# Reading the interface of a minibinder for a BON domain protein

Let's begin with an aspartate. It sits in a loop of our target, a BON domain-containing protein from unclassified Betaproteobacteria, and faces a cluster of charged side chains on a 73-residue minibinder.

The target: MNPREAITRQVHALLERESRINLHRHPIDISNANGVVVLQGEVADVAAKKRALELAASVAGVDGIVDRLRVAPGERRGDGAVRDSLVRMLLQQPELRNCTLRCMTNERSETHRSADSDGVGEVQVSVTDGVIVLEGHVISQSHKRFVGVLAWWTPGRRDVVNSLEVEPACEDRDDEVAEVLGLVFEADPLLHADRIRPRCEGKVVILDGSVRTEQEKQRAELDAWSLFGVDRVINRLQVTD

The starting binder: MVSIRSGELVVTLHRASGRYEVAVYEVGRDPPESRIKPAEDLEEAIRRLRKLVAVLPGDIDVDELVERLRRAA

Predicted structure:
Amino acid sequence: MNPREAITRQVHALLERESRINLHRHPIDISNANGVVVLQGEVADVAAKKRALELAASVAGVDGIVDRLRVAPGERRGDGAVRDSLVRMLLQQPELRNCTLRCMTNERSETHRSADSDGVGEVQVSVTDGVIVLEGHVISQSHKRFVGVLAWWTPGRRDVVNSLEVEPACEDRDDEVAEVLGLVFEADPLLHADRIRPRCEGKVVILDGSVRTEQEKQRAELDAWSLFGVDRVINRLQVTD
Amino acid sequence: MVSIRSGELVVTLHRASGRYEVAVYEVGRDPPESRIKPAEDLEEAIRRLRKLVAVLPGDIDVDELVERLRRAA
Repeated sequence: MNPREAITRQVHALLERESRINLHRHPIDISNANGVVVLQGEVADVAAKKRALELAASVAGVDGIVDRLRVAPGERRGDGAVRDSLVRMLLQQPELRNCTLRCMTNERSETHRSADSDGVGEVQVSVTDGVIVLEGHVISQSHKRFVGVLAWWTPGRRDVVNSLEVEPACEDRDDEVAEVLGLVFEADPLLHADRIRPRCEGKVVILDGSVRTEQEKQRAELDAWSLFGVDRVINRLQVTD
Repeated sequence: MVSIRSGELVVTLHRASGRYEVAVYEVGRDPPESRIKPAEDLEEAIRRLRKLVAVLPGDIDVDELVERLRRAA
């Protein structure tokens, strides 16, 4: 077996065994160019996307990943509708009240809200082919993560590219990741968050506690996967109703 | 974290947990982020970045990009 086929075969084998990935329903094309693996296709959700990228990177001889994966949009929506839905959600968040919000349409910028001098940042939203791109700056990693999760919640999106810069630069702290995930859970209308205990260790989120249904267990996990910079989720939630 | 624009690419470099992480975003194209496998030292990260950029579209002066990354790192 030549080395290029060995890498592609190993990646395929890892993806085939991953419970979050269904290659039959959502095929992924795998190619290898001199140790750079290209993943192309549609995946079911952000968890499947991040797992596929991590598993491909774990194979010996892989030096880089070209991400051509998209998430199934659930419902089909035009880019304008995706953008408007996200902007509406952002405008409603108490945590973002003093945040400048802009969007780009047809090469023109439109300001939906301007922050005062003590604002928490400036966020520009653009959408192309269902891909949400977030640009600008915010004052904390928590703001960057929170905006990113709202983008992942947006109906019709196929991907989120979170390019927000944190200014001033700050260290990423595990307790801040857990705290913002707690806020995400409280904001999520599909969850009863009071018995969920998130923790973060590096790029790994651990979910302890309980939920009422399997659907809530899966929803909480997807919320954790939607956090910028989270590479793995260990879901230990118990279903107790 | 260091962010450098080179042609149609935005390259970000940062150090996390003792490793170098490099991501590449393709401006003006259908732009999912691409990444190197995280490296323990800068020269290995650069070697991986050269391979990654070679697969991506665009006419990029890779040597200049690398020199800018070394200066900024």

That aspartate is Asp63, and just beyond it the target's Ile65, Val66 and Asp67 form a strand alongside the binder's fourth strand. Every structure and outcome here is a computer prediction, untested by experiment.

## 1. Isoleucine in place of Val55

Val55, in the binder's first helix, rests against the target's Val36 and Val66. Scored against the target, the isoleucine variant shows essentially no change in predicted affinity. It touches the same valines, so the extra carbon seems to add little. We keep valine.

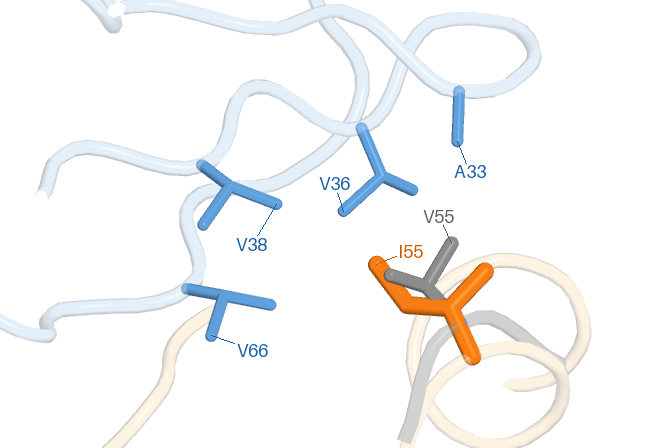
Isoleucine (orange) in place of Val55 (gray), with the target's Ala33, Val36, Val38 and Val66 (blue). Each close-up shows one of several predicted models, with close polar atoms joined by dashes; the text goes by what most predictions agree on, which may be fewer bonds.

## 2. Leucine in place of Ser34

Ser34, on the binder's fourth strand, hydrogen-bonds to the backbone of the target's Asp67. With leucine, much of the predicted affinity is lost. No reliable pose emerges; perhaps leucine is too large to fit where the strands meet.

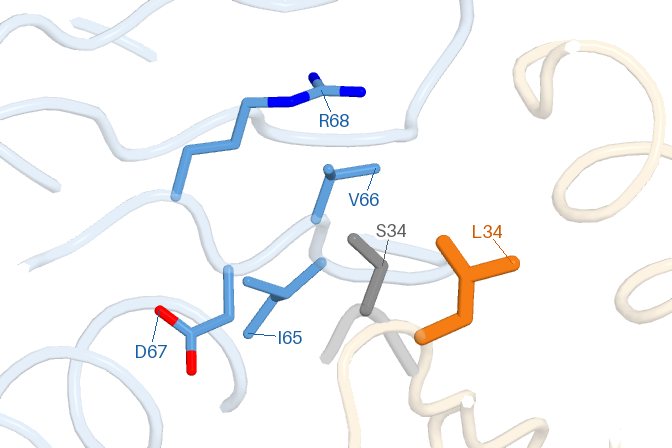
Leucine in place of Ser34, with target residues Ile65 to Arg68.

## 3. Arginine in place of Lys37

The binder's loop residue Lys37 touches the target's Ala57 and Asp63 and hydrogen-bonds to both backbones. For the arginine variant, predicted binding deteriorates sharply. Again the placement is uncertain. The charge is preserved, so the broader tip may be responsible.

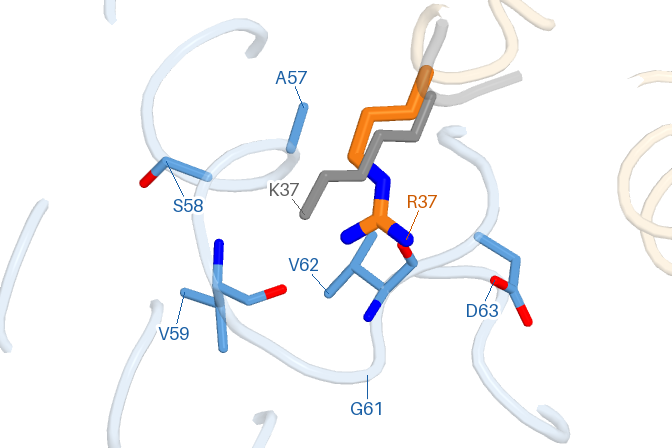
Arginine in place of Lys37, overlaid on the earlier pose, near the target's Ala57, Val62 and Asp63.

## 4. Threonine in place of Ser34

Threonine adds a methyl group to the binder's serine, whose partner is the target's Asp67 backbone. The computed verdict is strongly destabilizing for binding. The binder shifts, and threonine touches the target's Ile65 instead. Even a small branch appears to crowd this spot.

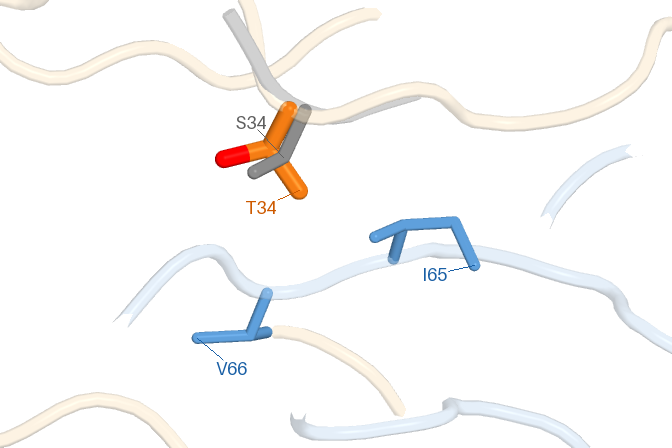
Threonine in place of Ser34, old binder overlaid on the new pose, with the target's Ile65 and Val66.

## 5. Alanine in place of Arg48

From the binder's first helix, Arg48 lies against the target's Asp63 and forms a salt bridge with it. The alanine variant shows a large loss in predicted affinity. It makes no lasting contact and the pose moves, presumably because alanine has neither reach nor charge.

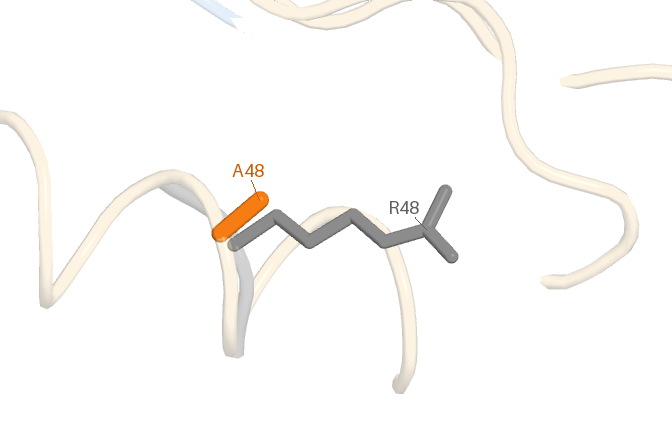
Alanine in place of Arg48, with the old binder overlaid on the new pose.

## 6. Tyrosine in place of Lys37

Now we put an aromatic ring where the binder's lysine meets the target's Ala57 and Asp63. As a result, predicted affinity falls steeply. There is no trustworthy pose to inspect, but as with arginine, a wide end group may not fit.

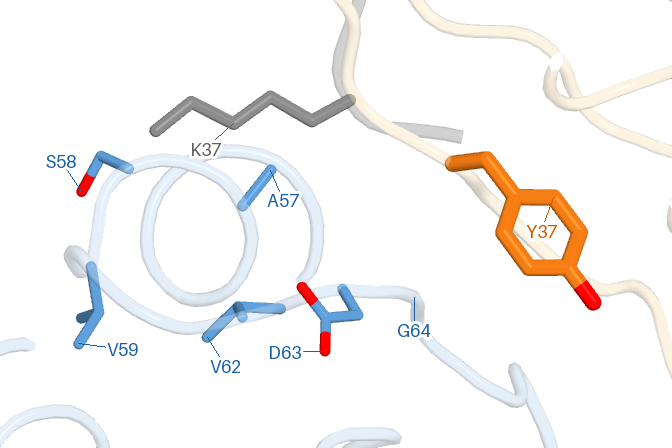
Tyrosine in place of Lys37, near the target's Ala57, Val62 and Asp63.

## 7. Tryptophan in place of Arg47

Arg47, also in the binder's first helix, forms another salt bridge with the target's Asp63. For the tryptophan variant, predicted binding deteriorates. The ring finds no steady partner and the binder shifts. New salt bridges elsewhere apparently cannot make up for the contacts lost.

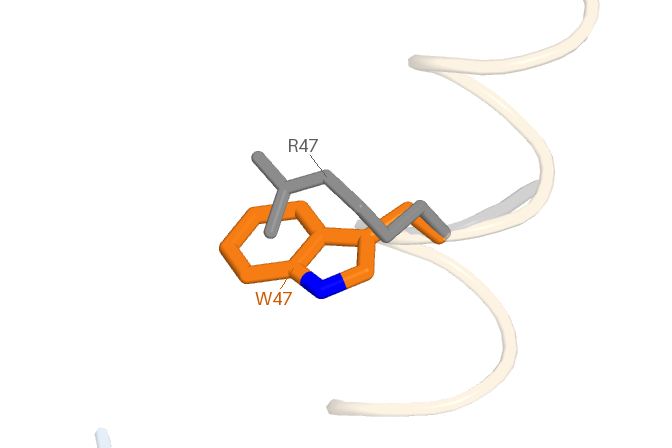
Tryptophan in place of Arg47, with the old binder overlaid on the new pose.

## 8. Methionine in place of Arg48

Methionine offers a long, uncharged chain where the binder's arginine pairs with the target's Asp63. The computed verdict is roughly neutral. Methionine only grazes Asp63, and the binder adopts a different pose, which may compensate for the missing bridge. The starting binder remains the best design so far.

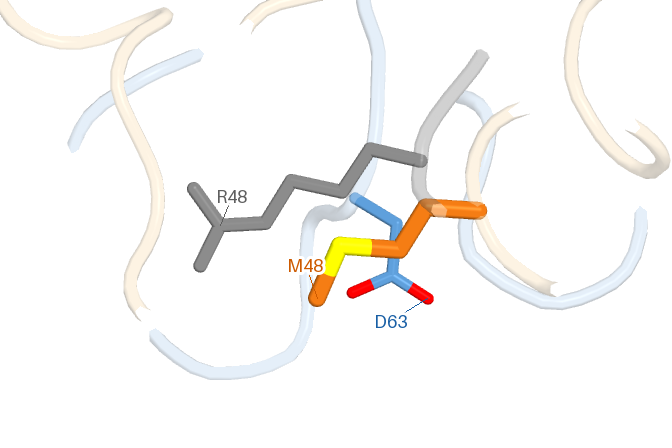
Methionine in place of Arg48, with the target's Asp63.

## 9. Alanine in place of Ser34

This mutation removes the binder hydroxyl that bonds to the target's Asp67 backbone. Against the target, we see a large gain in predicted affinity. Alanine nestles against the target's Val66, the binder's Glu33 pairs backbone to backbone with Asp67, and its Leu52 reaches the target's Gly64. A smaller side chain plausibly lets the strands close up. This becomes the best design so far, and we build on it.

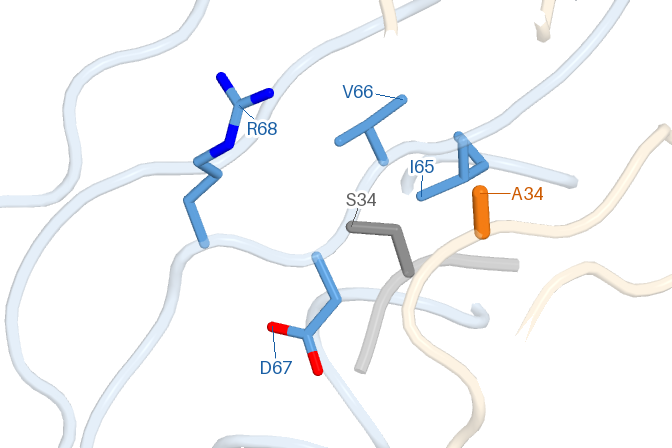
Alanine in place of Ser34, with target residues Ile65 to Arg68.

## 10. Asparagine in place of Ala34

The binder's new alanine, touching the target's Val66, gives way to a polar amide. As a result, a great deal of predicted affinity is lost. Asparagine bonds to the target's Asp67 backbone, as serine did, but the pose shifts and Glu33 loses its backbone pairing. Small size seems to matter more than that side-chain bond.

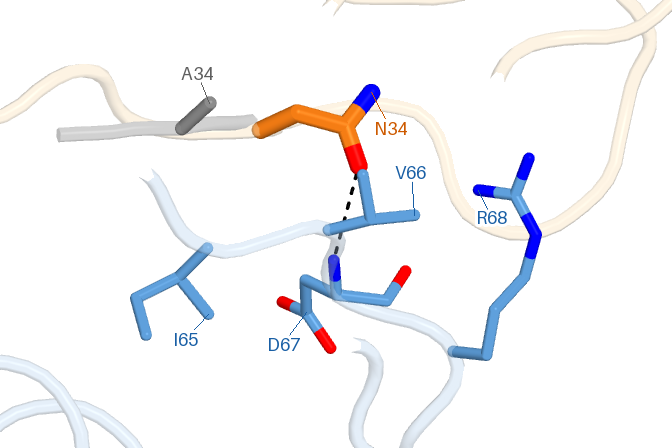
Asparagine in place of Ala34, with target residues Ile65 to Arg68.

## 11. Tyrosine in place of Leu52

Leu52, in the binder's first helix, sits against the target's Gly64. For the tyrosine variant, binding is expected to deteriorate badly. The ring lies on the target's Val66 instead, and the displaced binder loses both the Glu33 pairing and the Arg47 salt bridge. Tyrosine is probably too bulky here.

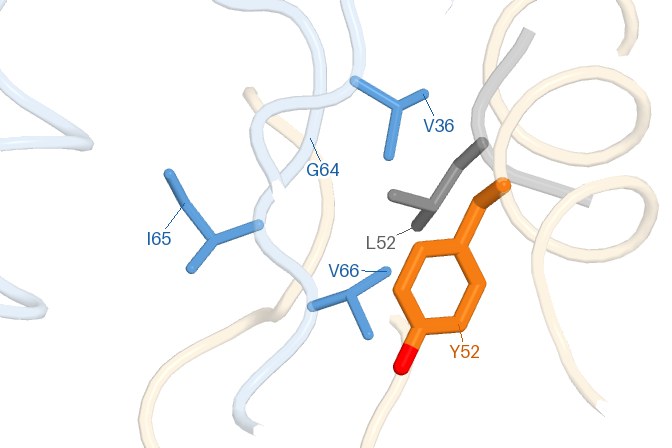
Tyrosine in place of Leu52, with the target's Val36, Gly64, Ile65 and Val66.

## 12. Proline in place of Val27

Val27, in a binder loop, uses its backbone to hydrogen-bond to the target's Ser163. The computed verdict on proline is stabilizing for binding. Yet proline only brushes the target's Val161 and Ser163, and the binder's Ala34 slips off Val66. The contacts don't explain the gain, though proline may stiffen the loop in a useful shape. With Pro27 and Ala34, this is the best design so far.

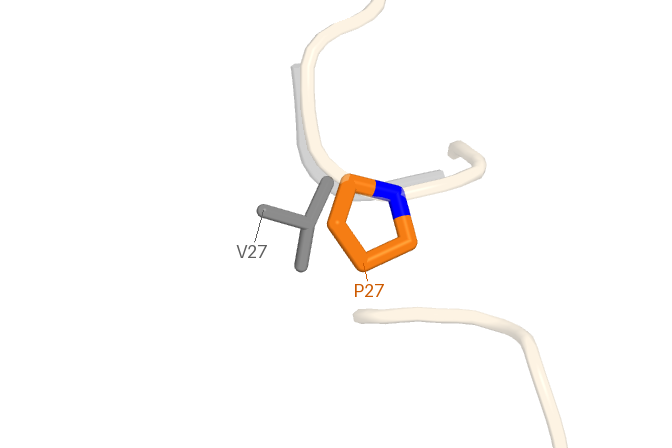
Proline in place of the binder's Val27.

## 13. Glutamine in place of Arg48

Here a neutral amide replaces the binder arginine that bridges to the target's Asp63. The variant shows a loss in predicted affinity. Glutamine still touches Asp63, but without the salt bridge. Charge probably helps in this pose, although methionine managed without it in another.

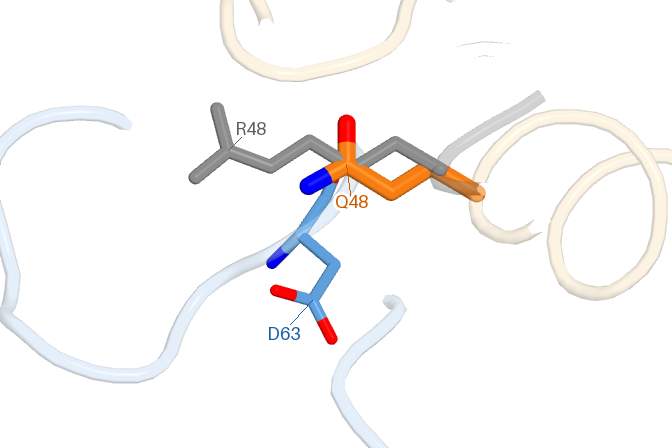
Glutamine in place of Arg48, with the target's Asp63.

## 14. Arginine in place of Lys51

Lys51, on the binder's first helix, touches the target's Asn34 and forms a salt bridge with Asp63. With arginine, predicted affinity is neither clearly gained nor lost. The bridge survives and arginine bonds to the Asn34 backbone, so either positive residue seems to serve. We keep lysine.

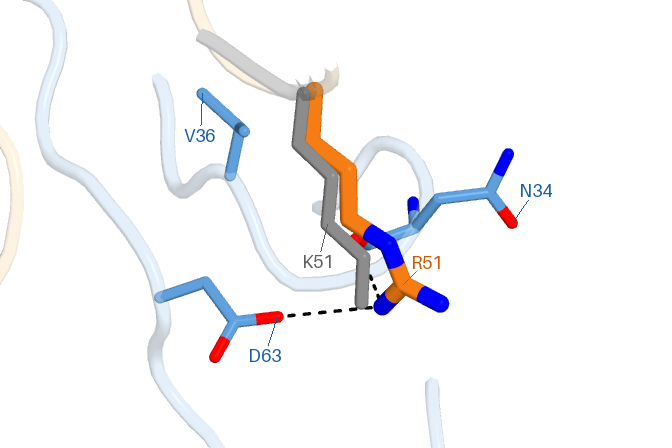
Arginine in place of Lys51, with the target's Asn34, Val36 and Asp63.

## 15. Glutamate in place of Lys37

We reverse the charge of the binder's Lys37, which now bonds to the target's Ala57, Val59 and Asp63 backbones and touches Val62. For the glutamate variant, binding probably persists about unchanged. The Ala57 and Val59 bonds vanish, but the backbone pairing with Asp63 holds. Recalling arginine and tyrosine, tried on the starting binder, we might infer that shape matters more than charge. Lysine stays.

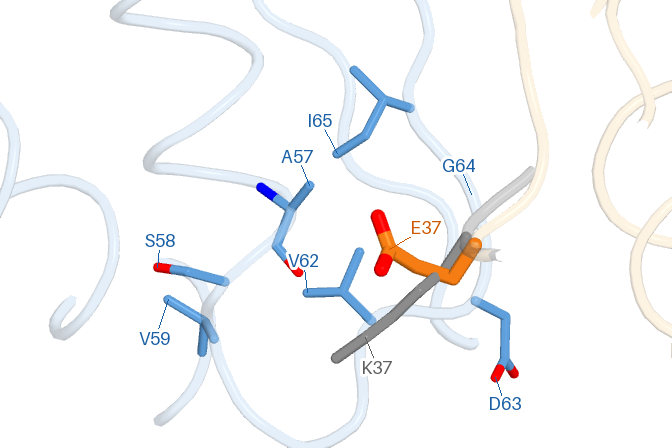
Glutamate in place of Lys37, near the target's Ala57, Val59, Val62 and Asp63.

## What the predictions favor

The best design overall carries alanine in place of Ser34 and proline in place of Val27, and is predicted to bind far better than the start, with a confidently modelled interface.

Its sequence: MVSIRSGELVVTLHRASGRYEVAVYEPGRDPPEARIKPAEDLEEAIRRLRKLVAVLPGDIDVDELVERLRRAA

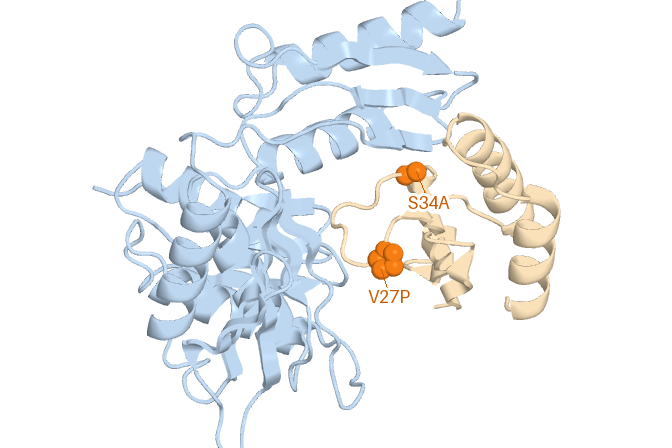
The final complex, target pale blue and binder pale orange, with the changed side chains as orange spheres.

So what does this target want? The predictions favor close backbone pairing, with the binder's Glu33, Arg35 and Lys37 meeting the target's Asp67, Ile65 and Asp63. Position 34 does best with alanine, while position 37 accepts lysine or glutamate. Proline suits position 27, just ahead of a loop stretch whose Arg29 and Asp30 bridge to the target's Asp159 and Lys50.

On the binder's helix, they favor long, positive side chains at 47, 48 and 51 around the target's Asp63, with methionine at 48 tolerated in a different pose. Modest aliphatic residues suit 52 and 55, against the target's Gly64 and Val36. They argue against anything larger than alanine at 34, arginine or tyrosine at 37, alanine or glutamine at 48, and bulky rings at 47 or 52.